# An antibody Fv against a helix-turn-helix domain protein

Target, a helix-turn-helix domain protein from Methanomassiliicoccales: MEIEEVAKALSSDTRLKILRLLAEGEASAVHVYKVYNERFSDRRERATIYRELEVLFKCNFLVKTYKEESKEIVYRLAARSINLDLIQMTACAGP

Starting Fv, numbered sequentially along each chain: VH: EVKLLESGPGLVAPSESLSITCTISGFSLADHPISWIRQPPGKGLEWLGVIWDDGEIYFNSLFKSRLSITRDNSKSQVFLEMDSLQTDDTAMYYCAKTNDFNSPEYWGQGTSVTVSS VL: EIVMTQSPKFMSTSIGDRVNITCKATQNVFDYLTWYQQKPGQSPQALIFLIAYRNTGVPARFTGSGSGTDFTLTINNVKSEDLADYFCLQSFDDEATFGSGTKLEIK

The predicted pose of the binder on its target:
């Protein structure tokens, strides 16, 4: 990952809050939407939450899987941490 | 077994209102969104709107001023209302059990509505 | 509003052929693209969710592909029962939109 893309992804208050919710366990997009609006005072529209989840997925902060039995997309954190290499100017998932 | 059944007036005069009832069984309205879709004869599908399991409602922007969607979870019913009907509102009207990513999954058989004087 | 443009509008094909139906979105819809089949006189049925995931009971000869704004439904080894209208749907936005539809006829 490029450091600039990581920094941009983490500069969003909404995305940071989504990451905090997913730190508690994997969740479907609609579940993230519902819990976000229950827990935080800044209400977000469904499409906004879904778009932010996709941004986090494309930036490799999340893994998503299709659950055939429930017919839903489920997101989880891809890693606990991100390591920045300031010499190589790169970012990678930690352990 | 998931089932949806639309019940409407069949024939409506121009400028009058349409009311269609969607009666569901085999699932709970508290757990799943319901979408409304119509299809004019010989034409494509038109998405009309959705009522989510939490009660949020979204409409097709072209019809928003004329549409209302409500529900009664205790009766397992969803209602579509449309005002100021014209002949080009003649269509088959469907309700559908909709999934978490706003895609209709199980459709009713539809109810035919003809707008004619 | 996100507009979905389907092509072709009409296609005539033979049993055993391979058919491609395309759908283009006016903006990125990510993975939120569903394909529907509507046989004559019937309600639509969902074929493929989320670009590529076949619904229960859908034959493997139906496949979906694409990303972002460009999507394709492929029917391999067309059979007589595939005579239908086909529609894409984007459901990324709160206001979902159907494609204009493709009528598939079997010679």
């Amino acid at each position: 990952m490029e450091i600039e893309e990581v920094a941009k992804a983490l500069s969003s208050d909404t995305r940071l809050k989504i990451l905090r919710l997913l730190a508690e366990g994997e969740a479907s997009a609609v579940h993230v939407y519902k819990v976000y609006n229950e827990r935080f005072s800044d209400r977000r529209e469904r499409a906004t939450i879904y778009r932010e989840l996709e941004v986090l997925f494309k930036c490799n902060f999340l893994v998503k899987t299709y659950k055939e039995e429930s017919k839903e997309i489920v997101y989880r954190l891809a890693a606990r941490s991100i390591n920045l290499d300031l010499i190589q100017m790169t970012a990678c998932a930690g352990p | 077994e998931v089932k949806l059944l639309e019940s409407g007036p069949g024939l409506v005069a121009p400028s009058e209102s349409l009311s269609i009832t969607c009666t569901i069984s085999g699932f709970s309205l508290a757990d799943h969104p319901i979408s409304w879709i119509r299809q004019p004869p010989g034409k494509g599908l038109e998405w009309l709107g959705v009522i989510w399991d939490d009660g949020e409602i979204y409409f097709n922007s072209l019809f928003k001023s004329r549409l209302s969607i409500t529900r009664d979870n205790s009766k397992s019913q969803v209602f579509l209302e449309m005002d100021s009907l014209q002949t080009d509102d003649t269509a088959m009207y469907y309700c559908a059990k909709t999934n978490d990513f706003n895609s209709p999954e199980y459709w009713g058989q539809g109810t035919s509505v003809t707008v004619s004087s | 509003e996100i507009v979905m443009t389907q092509s072709p509008k009409f296609m005539s094909t033979s049993i055993g052929d391979r058919v491609n139906i395309t759908c283009k979105a006016t903006q990125n819809v990510f993975d939120y693209l569903t394909w529907y089949q509507q046989k004559p006189g019937q309600s639509p049925q969902a074929l493929i969710f989320l670009i590529a995931y076949r619904n229960t009971g859908v034959p493997a000869r139906f496949t979906g592909s694409g990303s972002g704004t460009d999507f394709t439904l492929t029917i391999n080894n067309v059979k007589s029962e595939d005579l239908a209208d086909y529609f894409c749907l984007q459901s990324f936005d709160d206001e979902a939109t159907f494609g204009s539809g493709t009528k598939l006829e079997i010679k």

All structures and outcomes here are computed predictions; no binding was measured.

## The heavy H2 and light L3 loops

Q: Does predicted binding get worse or better with heavy Glu56→Tyr/Phe101→Tyr?

A: Most likely neither, so the starting design remains the reference. Heavy Glu56 hydrogen-bonds to target Tyr33 and forms a salt bridge with Arg46; uncharged tyrosine trades both for a hydrogen bond to Arg43. Heavy Asp54 picks up Tyr33, perhaps compensating. Either ring at heavy 101 only grazes target Lys71.

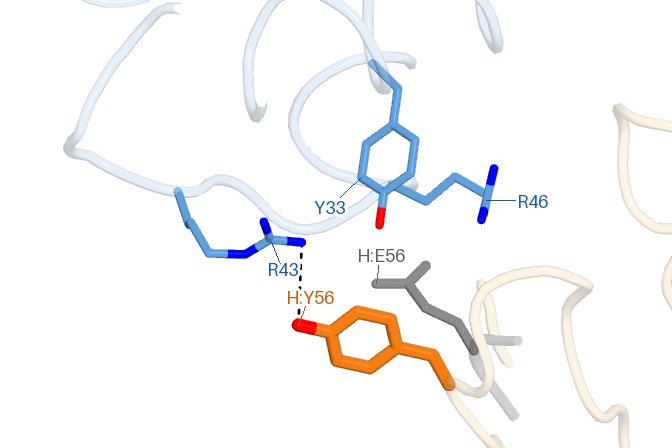
Heavy Glu56→Tyr, with the old side chain gray, the new one orange, and target Tyr33, Arg43 and Arg46 blue. Dashes in these pictures mark polar contacts in a single prediction; a bond that most other predictions lack is treated as absent in the text.

Q: Weaker or stronger: the binder with heavy Asp54→Leu/Phe101→Arg and light Asp94→Tyr?

A: Weaker, as modelled. The mutant has no reliable pose to interpret. Arginine may be unwelcome near target Lys71, but the three mutations cannot be separated.

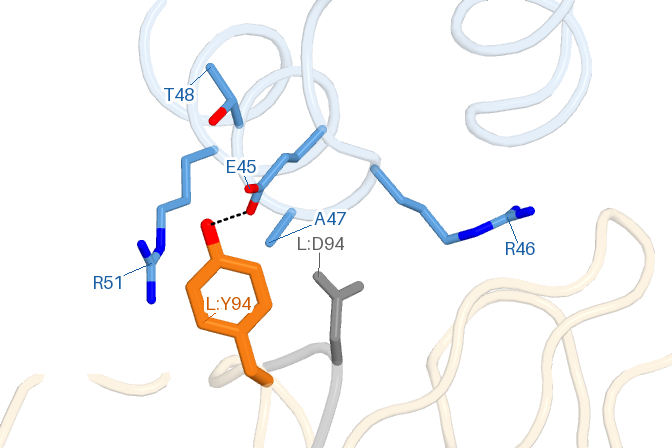
Light Asp94→Tyr beside target Glu45, Ala47 and Arg51.

Q: What does heavy Glu56→Asp with light Phe92→Met/Asp94→Asn do to the interaction?

A: It tightens the predicted interaction, and this mutant becomes the reference. Heavy Asp56 and light Met92 keep their predecessors' contacts. Light Asp94 sat near the like-charged target Glu45; neutral asparagine hydrogen-bonds to it and to the Ala47 backbone. Relieving that repulsion plausibly helps, as may a new salt bridge from light Asp93 to target Arg51.

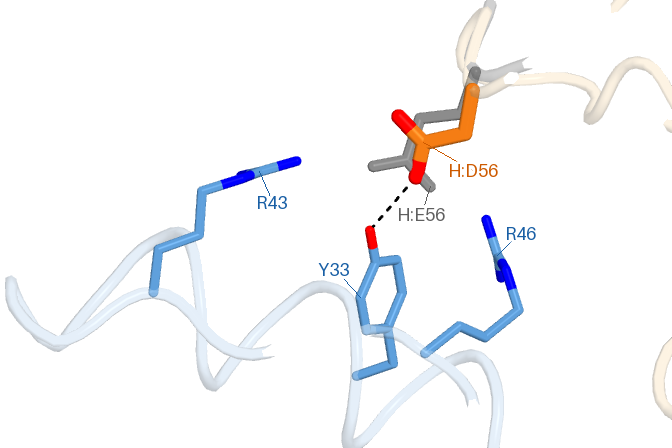
Heavy Glu56→Asp beside target Tyr33, Arg43 and Arg46.

## Around target Lys71 and Ala47

Q: Can heavy Trp52→Phe/Phe101→Tyr with light Tyr53→Ala out-bind the reference?

A: No, it is predicted to fall short. The smaller heavy Phe52 and light Ala53 still meet target Arg46 and Tyr66 respectively, though probably with less surface, and heavy Tyr101 adds little. Salt bridges to target Arg46 and Lys71 disappear.

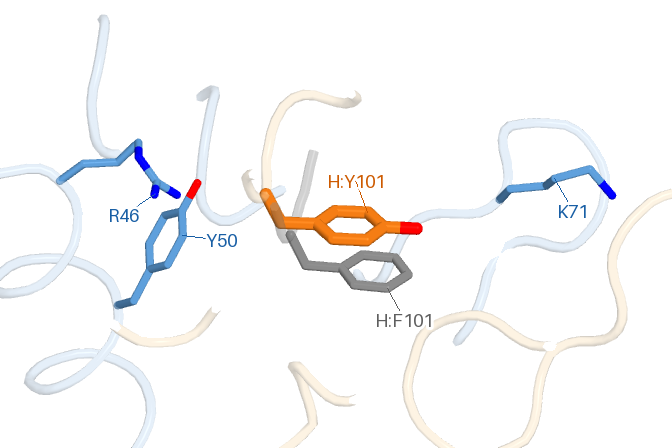
Heavy Phe101→Tyr beside target Arg46, Tyr50 and Lys71.

Q: If we introduce light Asn55→His/Asp93→Ser, should we expect improvement?

A: No, expect a decline. Histidine loses light Asn55's hydrogen bond to target Lys71, and serine cannot replace light Asp93's salt bridge to Arg51. A new bond from heavy Tyr106 to Lys71 apparently fails to compensate.

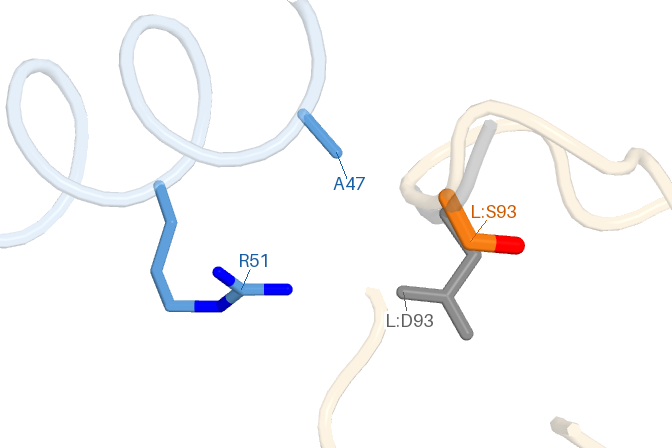
Light Asp93→Ser beside target Ala47 and Arg51.

Q: Is binding likely to get worse or better with heavy Asp100→Glu and light Asn94→Thr?

A: Worse, most likely. The longer heavy Glu100 keeps its contacts and adds a hydrogen bond to target Ser28, but remains near the negative Glu72. Light Thr94, lacking asparagine's amide, loses the bonds to target Glu45 and Ala47, which may be the greater cost.

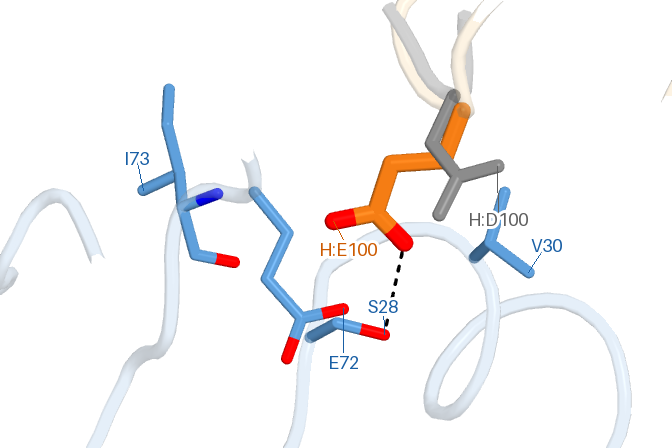
Heavy Asp100→Glu beside target Ser28, Val30 and Glu72.

## Aromatic and charged contacts

Q: Weaker or stronger: the binder with heavy Glu105→Lys and light Phe30→Arg/Tyr53→Met?

A: Much weaker in the prediction, with no dependable pose. In the reference, heavy Glu105 pairs with target Lys71, light Phe30 rests against Glu54 and Lys58, and light Tyr53 against Tyr66. Placing positive charges beside both lysines could explain the decline.

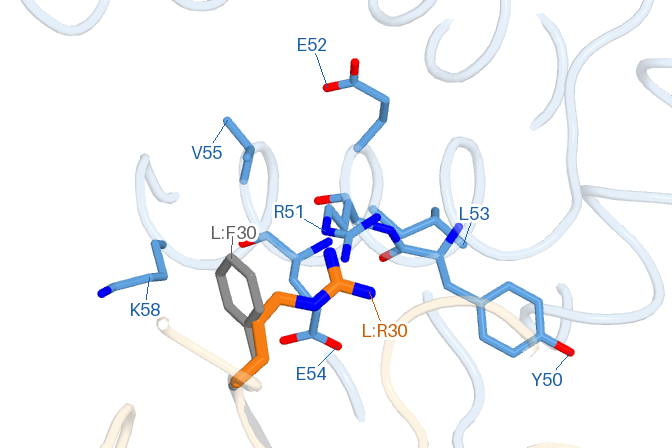
Light Phe30→Arg, laid onto the reference's pose, near target Glu54 and Lys58.

Q: What happens to the interaction with heavy Tyr58→Gln and light Tyr53→Gln/Asp93→Phe?

A: It is predicted to loosen greatly. Light Gln53 still meets target Tyr66, but light Phe93 cannot form the Arg51 salt bridge. Heavy 58 loses its faint contact, and nearby heavy Asp56 releases target Tyr33 and Arg46. Losing the acid at light 93 again looks costly, although it is not tested alone.

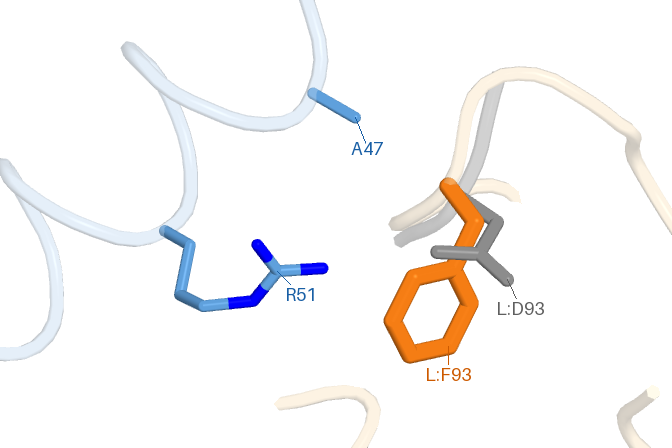
Light Asp93→Phe beside target Ala47 and Arg51.

## The heavy H3 and light L1 loops

Q: Can the heavy Asn99→Leu/Phe101→Trp mutant out-bind the reference?

A: Yes, by prediction it can, and it becomes the reference. Heavy Asn99 had no lasting contact, and Phe101 only brushed the target. Leucine now lies against target Lys71, while tryptophan's larger ring spans Tyr66, Lys71, Glu72 and Ile73. The pair probably buries surface previously left open, since lysine's long carbon chain suits nonpolar neighbours. Light Tyr32 also gains a hydrogen bond to target Glu54.

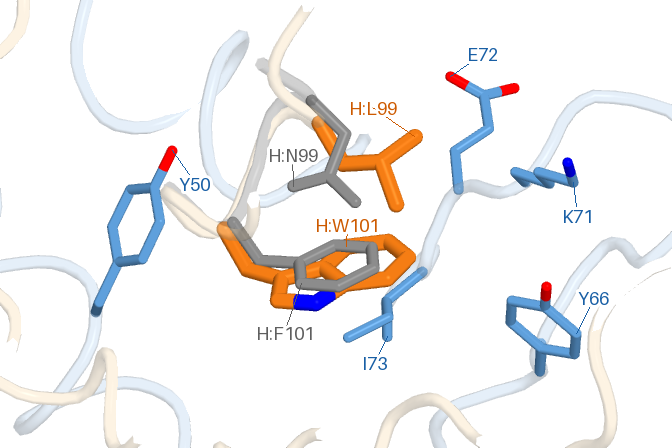
Heavy Asn99→Leu/Phe101→Trp beside target Tyr66, Lys71, Glu72 and Ile73.

Q: Should we expect light Asp31→Asn/Tyr32→Asn to improve the binder?

A: No, expect a steep decline. Neutralizing light Asp31 removes a repulsion with target Glu54 but also a salt bridge to Lys64. Light Tyr32 lay against target Tyr50 and Glu54 and hydrogen-bonded to Glu54 and Tyr75. Both asparagines engage only Tyr50, suggesting that small amides cannot replace the ring's reach and the acid's charge.

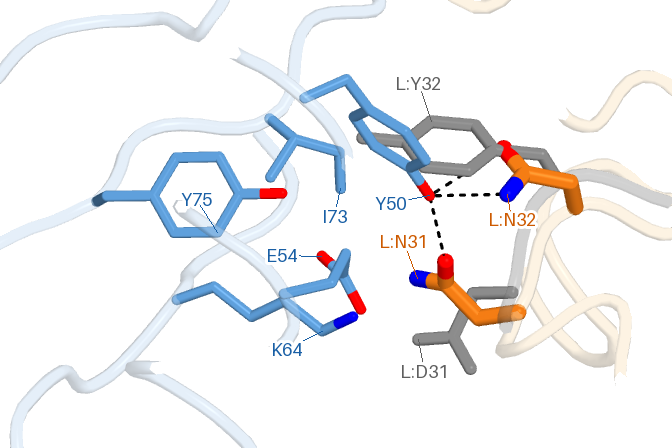
Light Asp31→Asn/Tyr32→Asn beside target Tyr50, Glu54, Lys64 and Tyr75.

Q: Does modelled binding get worse or better with heavy Tyr58→Arg/Trp101→Val and light Met92→Arg?

A: Worse, most likely. Heavy Arg58 gains a salt bridge to target Glu45, but the small Val101 gives up all of tryptophan's packing. Light Met92 lay against target Tyr50 and Arg51; arginine instead brings a like charge near Arg51. Either drawback could outweigh the gain.

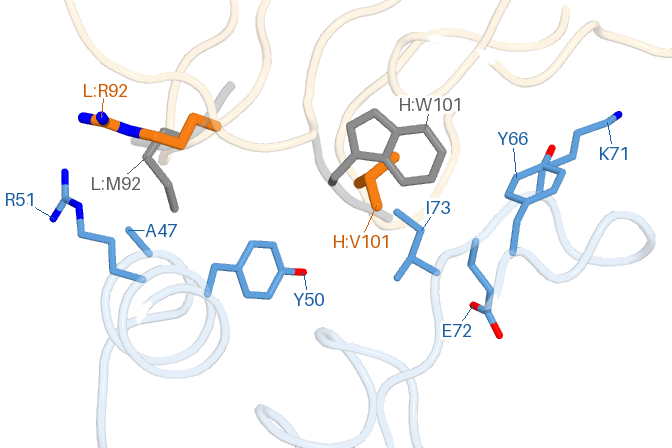
Heavy Trp101→Val and light Met92→Arg, with target Tyr50, Arg51, Tyr66 and Lys71.

## The rim of the interface

Q: Weaker or stronger: the binder with heavy Asp54→Ile/Glu105→Gln?

A: Neither, as computed, so the reference stands. Heavy Ile54 gives up a salt bridge to target Arg46 and lies against Tyr33 and Lys34. Heavy Gln105 loses the Lys71 salt bridge. New hydrogen bonds to Arg46 from heavy Tyr58 and the light Ser91 backbone may offset these losses.

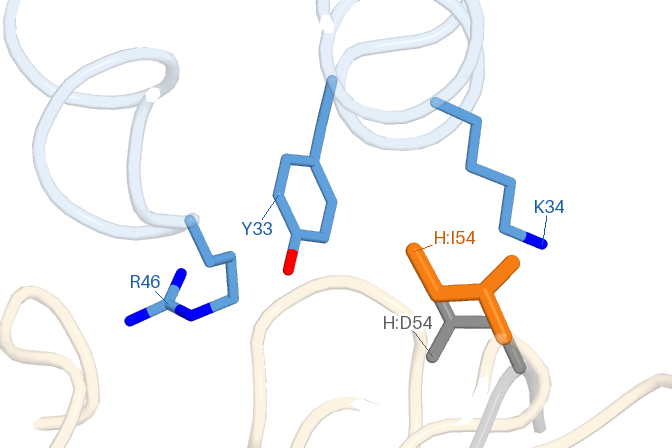
Heavy Asp54→Ile beside target Tyr33, Lys34 and Arg46.

Q: What does heavy Pro33→Gly with light Tyr53→Arg do to the interaction?

A: It tightens the modelled interaction, giving a new reference. Light Arg53 lies against target Tyr66 as tyrosine did, and its flat, charged tip can suit an aromatic ring. Heavy 33 has no lasting contact either way, but glycine may let the loops resettle. Heavy Tyr58 and Asp100 gain backbone hydrogen bonds with target Arg46, while both salt bridges to it vanish. The contacts do not reveal which mutation matters.

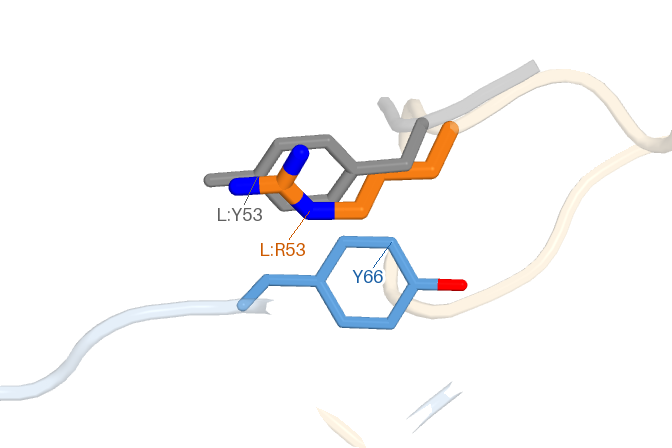
Light Tyr53→Arg beside target Tyr66.

Q: Can heavy Glu105→Lys with light Arg53→Glu/Asp93→Gln out-bind the reference?

A: No, it is predicted to fall far short, without a trustworthy pose. It removes the acids paired with target Lys71 and Arg51 and reverses the charge beside Tyr66. Since glutamine at heavy 105 was tolerated, repulsion from lysine may matter more there than the missing bridge.

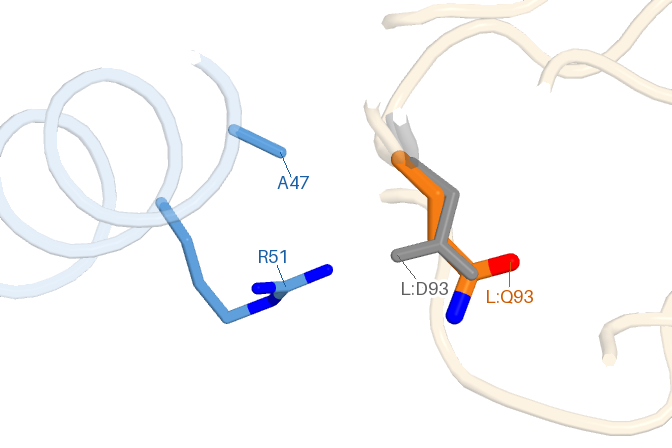
Light Asp93→Gln, laid onto the reference's pose, near target Ala47 and Arg51.

Q: If we introduce heavy Ile34→Val/Ile57→Lys, should we expect improvement?

A: No, expect no meaningful change, and the reference stays. Neither position makes lasting contact with the target before or after, which probably explains why.

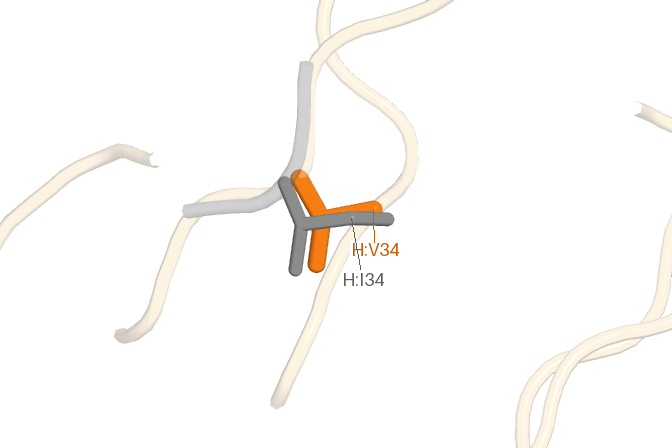
Heavy Ile34→Val, with no target residue close enough to draw.

## What this target wants

The best design carries heavy Pro33→Gly/Glu56→Asp/Asn99→Leu/Phe101→Trp and light Tyr53→Arg/Phe92→Met/Asp94→Asn. It is predicted to bind far better than the start, with a confidently modelled interface.

Its sequence: VH: EVKLLESGPGLVAPSESLSITCTISGFSLADHGISWIRQPPGKGLEWLGVIWDDGDIYFNSLFKSRLSITRDNSKSQVFLEMDSLQTDDTAMYYCAKTLDWNSPEYWGQGTSVTVSS VL: EIVMTQSPKFMSTSIGDRVNITCKATQNVFDYLTWYQQKPGQSPQALIFLIARRNTGVPARFTGSGSGTDFTLTINNVKSEDLADYFCLQSMDNEATFGSGTKLEIK

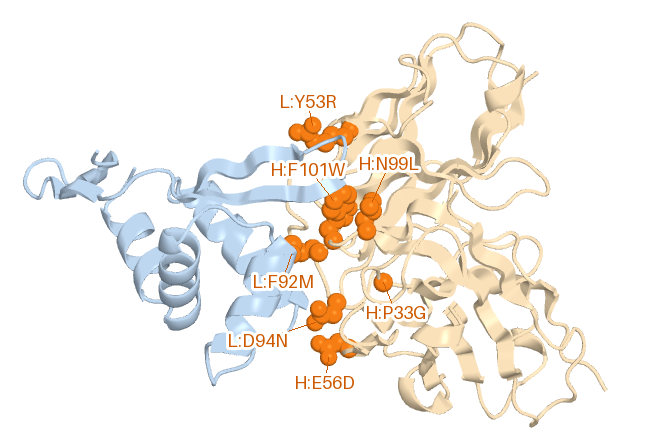
The final complex, with the target pale blue, the binder pale orange, and side chains that differ from the start as orange spheres.

The predictions favor broad packing over target Tyr50, Tyr66, Lys71 and Ile73: tryptophan at heavy 101, leucine at heavy 99, tyrosine at light 32 and uncharged methionine at light 92. They also favor an acid at light 93 for target Arg51, a neutral amide at light 94 for Glu45 and Ala47, and keeping light Asp31 by Lys64. Target Arg46 takes packing from heavy Trp52 and Tyr58, and salt bridges to it appear dispensable.

Avoid shrinking heavy Trp101 or light Tyr32, removing the acid at light 93, or placing positive charges beside target Arg51, Lys58 or Lys71. Because every mutant combines mutations, each single-position preference remains an inference.